User: A phenylalanine on a strand stands out at this site on the target, a Bacillota inosine/xanthosine triphosphatase. How does a 67-residue minibinder meet it?

Target: MKIVIGSMNKAKIQAVKEVFPEAVIVTEDADSGVSAQPFSDEETRQGAINRALSCLDTQDATFGIGLEGGVMFIGNQLYLCNWGALAFSDQLYTASGARIALPHEITEQLIQGRELGDVMDEFAKRKQVRQQEGAVGIFTSERISRRSMFRHVMELLRGQWEFTKEKKESKYRTRR

Starting binder: SKRMDKIKAIAEKAKKMEDLTEQFGLYIAVINRLFKVPDDSPDAKEAERLIPIMQKNAREVLDKIRQ

Co-folded model of the target and the binder:
């Protein structure tokens, strides 16, 4: 089983490896086709889809995977969001992970032209938190990491694929 | 350039956007794209001119969101 992931990000790659330990993982720098900083569920989901489809079209991949982080307003407060897509044959599965409120200072940094990932890394460094946990670790008192958030999305995507596969196999065996 | 023309089109869409949160997101997208214009590009001076304008616009929208 060959999986192509449309990201060079280590936390995303590790999340895929943890959920698909049987797979050979290949990475690519796939274009999301959206803003470098997605600013809605819809834009973030589309970025994940675009990466997944691009990856499926390369080098005999079994699965193409896209994982995309973004932000969105809920009321007057900025939230982190994330989306994943799994492309297989002519099928596409999508799922999103948890939402978490971001400190208000993050919004000002985005106006200054900084990308969310860089701001989050700097914020984590200032609070002297371990780099592998990221700023999500700070906002959750180290209960949840960025990798864990992506891993949860990957579990949802794998579960959807397995559910569809099991339903088809049961139907065919029953209907011989 | 075609790239700068696309950036300006997004800015015009942001200007006309009625939904404040979408408007803010569009201005952030413009700002990010302007910062990625290379310093040695023919578009560099125009990008430098536009950045503070777009930042001011984004902050005004943010103030409205928070009211």
């Amino acid at each position: 089983m060959k999986i192509v992931i449309g990201s060079m990000n280590k936390a995303k790659i590790q999340a895929v490896k943890e959920v698909f330990p049987e797979a050979v993982i290949v990475t690519e720098d796939a274009d999301s086709g959206v803003s470098a900083q997605p600013f809605s569920d819809e834009e973030t989901r589309q970025g994940a889809i675009n990466r997944a489809l691009s990856c499926l079209d390369t080098q005999d991949a079994t699965f193409g995977i896209g994982l995309e982080g973004g932000v969105m307003f809920i009321g007057n407060q900025l939230y982190l969001c994330n989306w994943g897509a799994l492309a297989f044959s002519d099928q596409l599965y999508t799922a999103s992970g948890a939402r978490i409120a971001l400190p208000h200072e993050i919004t000002e940094q985005l106006i200054q032209g900084r990308e969310l990932g860089d701001v989050m890394d700097e914020f984590a460094k200032r609070k002297q938190v371990r780099q592998q946990e990221g700023a999500v670790g700070i906002f959750t008192s180290e209960r949840i990491s960025r990798r864990s958030m992506f891993r949860h999305v990957m579990e949802l995507l794998r579960g959807q694929w397995e559910f569809t596969k099991e339903k088809k196999e049961s139907k065919y065996r029953t209907r011989r | 350039s075609k790239r700068m023309d696309k950036i300006k089109a997004i800015a015009e869409k942001a200007k006309k956007m009625e939904d404040l949160t979408e408007q803010f997101g569009l201005y952030i997208a413009v700002i990010n794209r302007l910062f990625k214009v290379p310093d040695d590009s023919p578009d560099a001076k125009e990008a430098e001119r536009l950045i503070p304008i777009m930042q001011k616009n984004a902050r005004e929208v943010l103030d409205k969101i928070r009211q």

Reply: The binder's T21, F24, L62 and I65 gather around that ring, the target's F73. Binder helices 2 and 3 also meet the target helix bearing T107 and I111. All structures and outcomes here are computed, with no experiment behind them.

User: What happens with A to Y at position 29 and F to L at position 35?

Reply: The predicted effect is negative, so neither is kept. On helix 2, Y29 leans more fully on the target's S35, while the smaller L35 keeps target G113 but loses Q112. Either edit could be responsible.

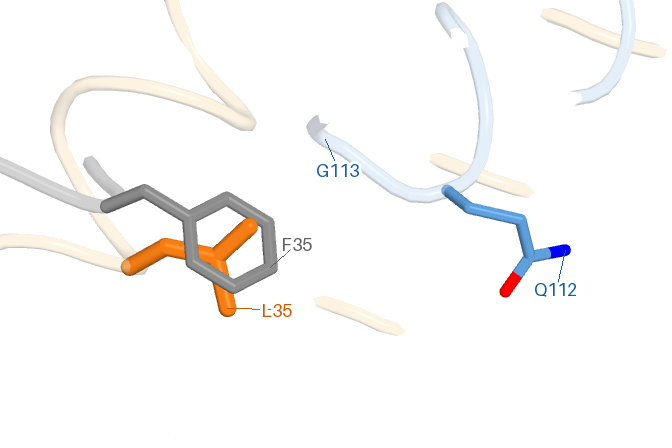
F to L at position 35 near target Q112 and G113, with the old side chain gray, the new one orange and target residues blue. Here and below, any dashes link polar atoms that lie close in one sampled model; the discussion ignores those that don't recur across predictions.

User: And Q to M at position 55?

Reply: This has a large negative predicted effect. Q55, on helix 3, hydrogen-bonds to the backbone of target I111. Methionine cannot donate that bond, which may explain why no reliable binding arrangement emerges.

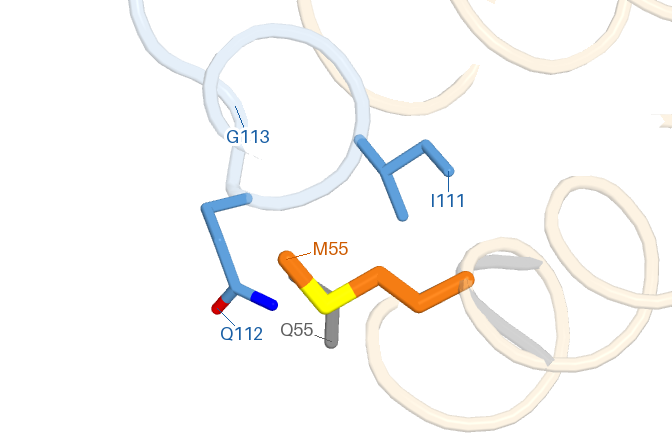
Q to M at position 55, overlaid on the earlier pose, with target I111, Q112 and G113.

User: What about A to D at position 29 alone?

Reply: The predicted effect is positive, making this the best design so far. Alanine only grazes the target's S35, whereas aspartate rests against it, plausibly suiting a polar loop. The gain comes even though binder K36 loses its salt bridge to target E115.

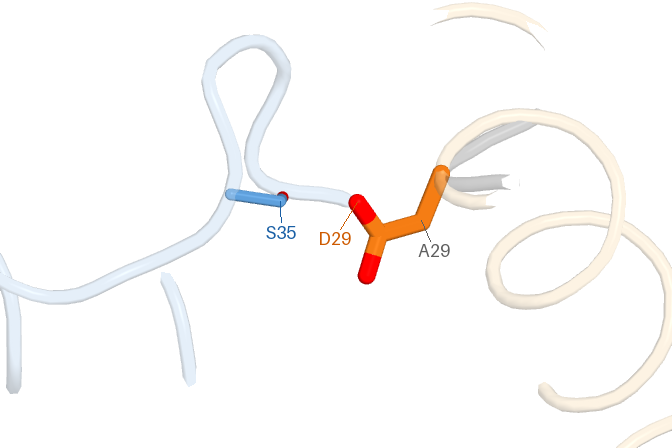
A to D at position 29, beside target S35.

User: Take I to E at position 65 with R to Q at position 66.

Reply: The predicted effect is strongly negative. At the end of helix 3, E65 leaves the target's F73 for G75, while Q66 trades target H104 and a salt bridge with E108 for N76. Losing nonpolar cover and a charge pair could both matter.

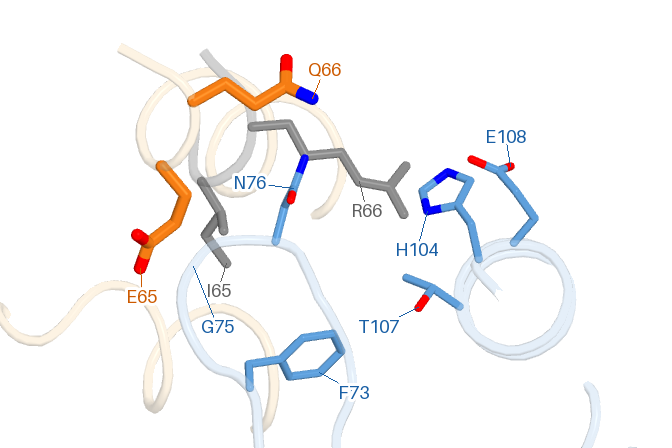
I to E at position 65 and R to Q at position 66, with target F73, N76, H104 and E108.

User: How does K to E at position 36 fare?

Reply: Its predicted effect is neutral, and it is not kept. K36 now only brushes target A36, and glutamate finds no lasting partner, so there seems little to lose.

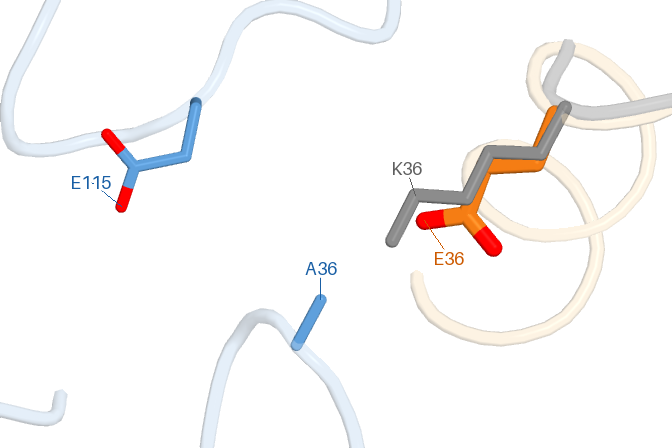
K to E at position 36, near target A36 and E115.

User: And D to I at position 29 with I to L at position 65?

Reply: Together they have a sharply negative predicted effect. I29 turns from the target's S35 to F39, and L65 slips from F73 toward G75. Leucine is as greasy as isoleucine, so shape may matter, though this step cannot separate the edits.

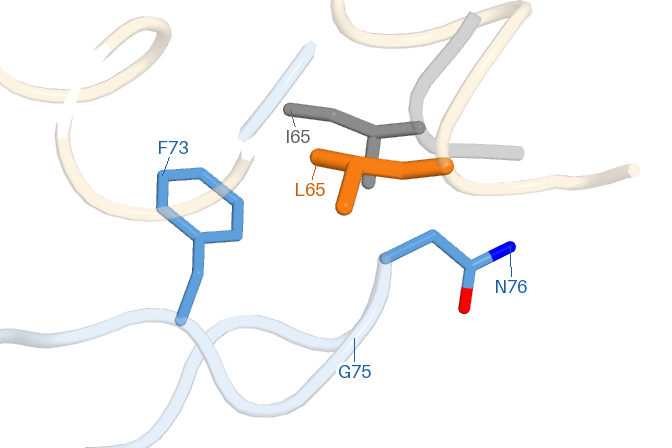
I to L at position 65, with target F73, G75 and N76.

User: What of F to Y at position 35 and I to W at position 65?

Reply: The predicted effect is heavily negative. Y35 adds a hydrogen bond to the target's Q112 backbone, and W65 adds one to the G75 backbone while retaining F73. Binder D29 loses target S35, but the contacts hardly explain so large a drop.

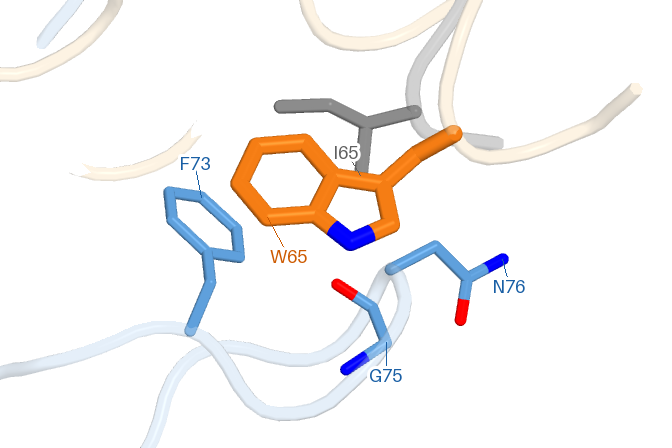
I to W at position 65, with target F73, G75 and N76.

User: Suppose K to E at position 36 comes with Q to R at position 55.

Reply: A large negative effect is predicted. E36 again has no stable partner and was neutral alone, which points to R55. Arginine keeps the bond to target I111 and adds bonds to Q112, so perhaps its length or charge fits poorly.

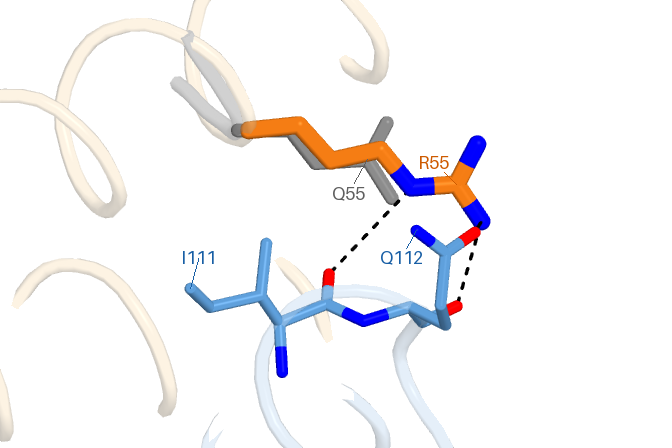
Q to R at position 55, with target I111 and Q112.

User: What about I to F at position 28 and I to S at position 65?

Reply: The predicted effect is very negative. I28 sits against the target's F39, L110 and I111, and the bulkier F28 also reaches F73. S65 abandons F73 and hydrogen-bonds to target N76. The binder shifts, pulling its T21 off F73 and F24 off F39, which suggests a disturbed hydrophobic fit.

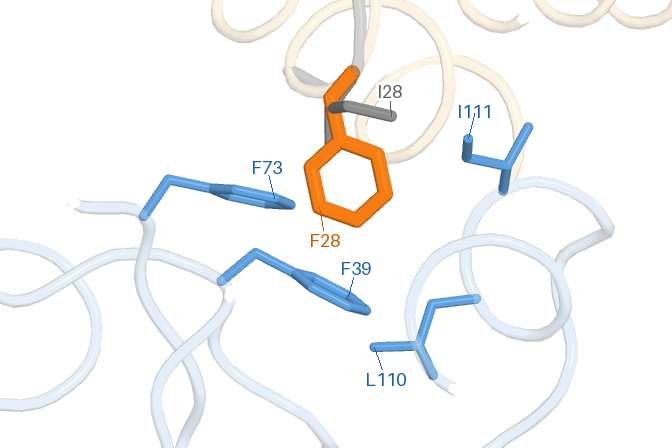
I to F at position 28, with the old binder overlaid on the new pose, beside target F39, F73, L110 and I111.

User: And G to K at position 25 with A to M at position 58?

Reply: The predicted effect is severely negative, and the binder finds no dependable placement. G25 lies close to target F39 and A58 against I111, so long side chains may crowd either spot.

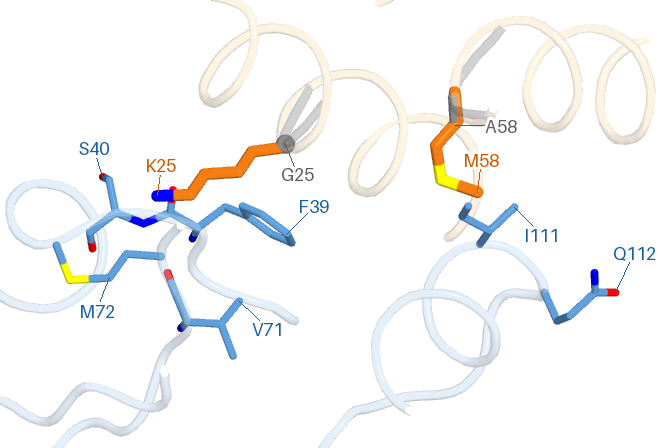
A to M at position 58 and G to K at position 25, overlaid on the earlier pose, near target F39 and I111.

User: How about T to S at position 21 and N to M at position 32?

Reply: The pair has a positive predicted effect and joins D29 in the best design so far. S21 stays against the target's F73 and adds a hydrogen bond to its backbone. M32 lies along target Q37, which asparagine only skimmed, and binder K36 regains its bridge to E115. Either edit may supply the gain.

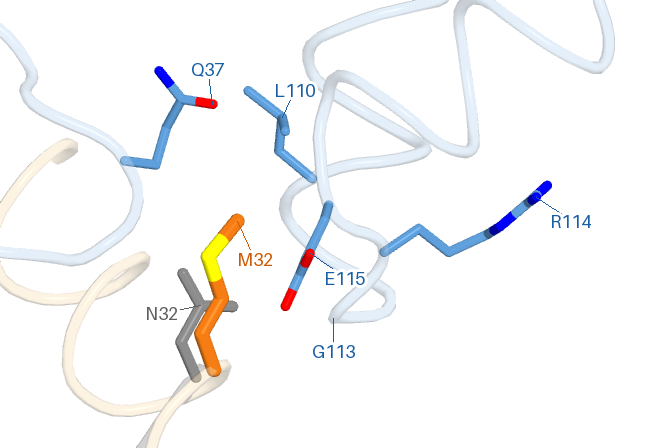
N to M at position 32, with target Q37, G113 and E115.

User: What does R to Y at position 59 do?

Reply: The predicted effect is neutral, so arginine stays. Tyrosine replaces the salt bridge to target E108 with hydrogen bonds to E108 and Q112 and still touches I111, apparently an even exchange.

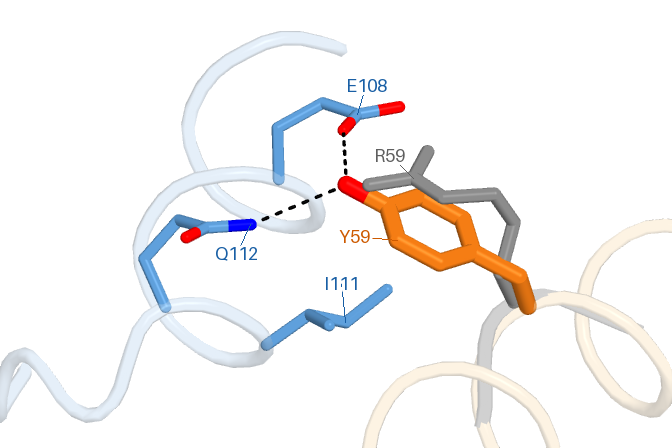
R to Y at position 59, with target E108, I111 and Q112.

User: And A to G at position 58 with R to K at position 66?

Reply: Little change is predicted, and neither is adopted. Glycine loosens the contact with target I111, while lysine preserves the positive charge and lies against H104 as arginine does.

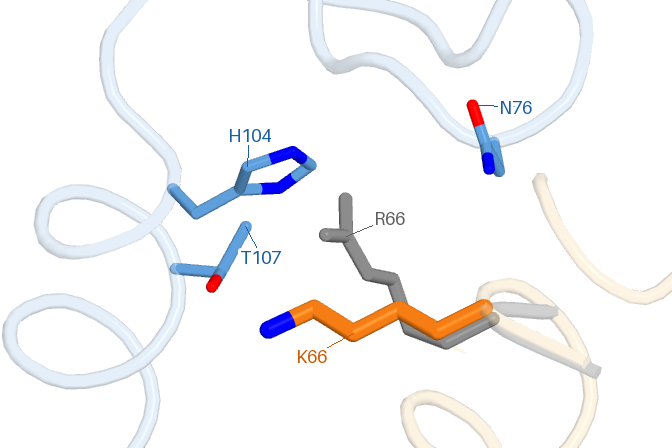
R to K at position 66, with target N76, H104 and T107.

User: Consider G to L at position 25 and L to Y at position 62.

Reply: Here the predicted effect is negative. L25 reaches the target's F39 and F73, but binder F24 loses F39. Y62 gives up F73 while gaining I111 and a hydrogen bond to H104. The added bulk may displace better-fitting contacts.

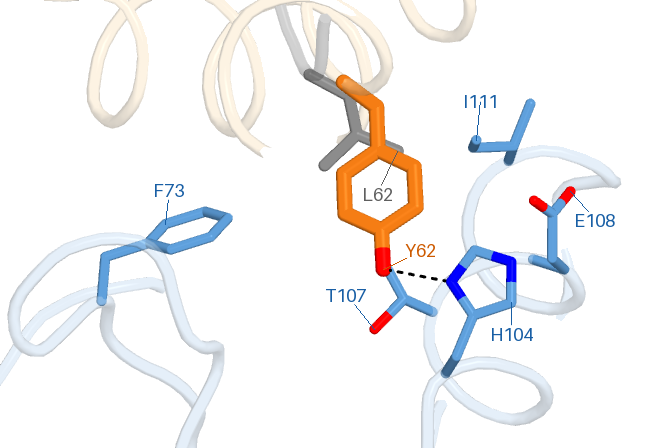
L to Y at position 62, with target F73, H104, T107 and I111.

User: What about Q to D at position 55?

Reply: Its predicted effect is strongly negative. Aspartate is shorter and, when charged, cannot donate a hydrogen bond to the target's I111 backbone. It scarcely reaches that residue, and binder A58 loses I111 too.

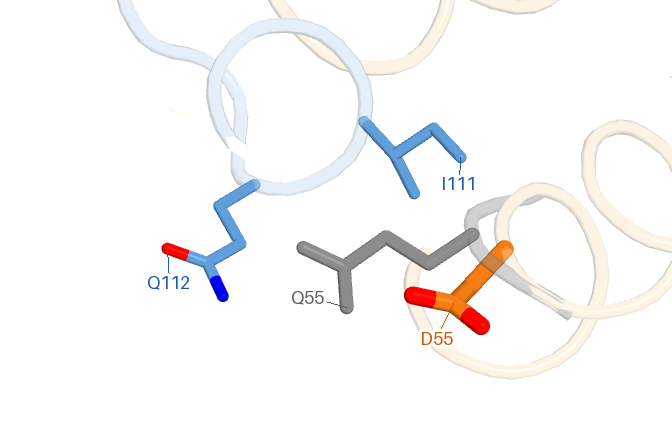
Q to D at position 55, with target I111 and Q112.

User: And E to K at position 22 with F to K at position 35?

Reply: The predicted effect is positive, and both enter the best design so far. E22 has no regular partner, whereas K22 comes just within reach of target E42. K35 hydrogen-bonds to the target's Q112 backbone and stays against G113. Positive charge may suit this glutamate-rich surface, though neither edit is tested alone.

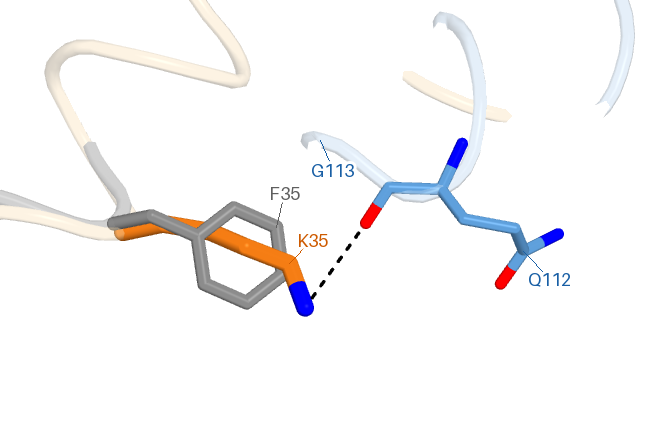
F to K at position 35, with target Q112 and G113.

User: What happens with I to M at position 28 and K to Y at position 36?

Reply: The predicted effect is large and negative. M28 adds target F39 to L110 and I111, but Y36 swaps the E115 salt bridge for a hydrogen bond, and binder S21 loses its bond to F73. Weaker charge pairing or methionine's flexibility could be the cause.

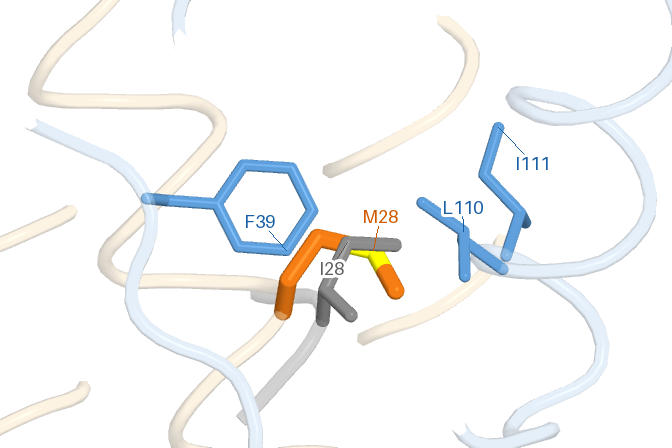
I to M at position 28, with target F39, L110 and I111.

User: Which design comes out best, and what does this target want?

Reply: The best carries S21, K22, D29, M32 and K35, and its predicted interface is confident and far better than the starting one.

Its sequence: SKRMDKIKAIAEKAKKMEDLSKQFGLYIDVIMRLKKVPDDSPDAKEAERLIPIMQKNAREVLDKIRQ

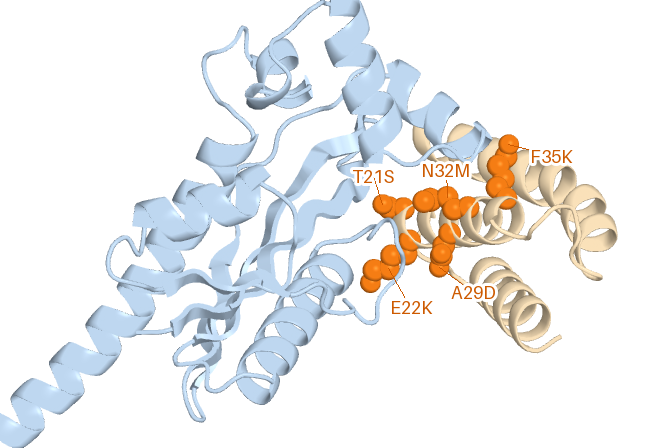
The whole final complex, with the target pale blue, the binder pale orange and side chains that differ from the start as orange spheres.

The predictions favor a hydrophobic center, with the binder's F24, I28, L62 and I65 covering the target's F39, F73, T107, L110 and I111. They favor glutamine at binder position 55, bonded to the I111 backbone, over methionine, aspartate or arginine.

Around that center, they favor aspartate at binder position 29 and, as pairs, serine at 21 with methionine at 32, and lysines at 22 and 35. Binder K36, R59 and R66 meet target E115, E108 and H104, and these positions tolerate some substitution.

The predictions discourage enlarging binder positions 25, 58 and 62 or replacing I28 or I65, although that evidence comes entirely from paired edits. Extra hydrogen bonds alone do not ensure better predicted binding.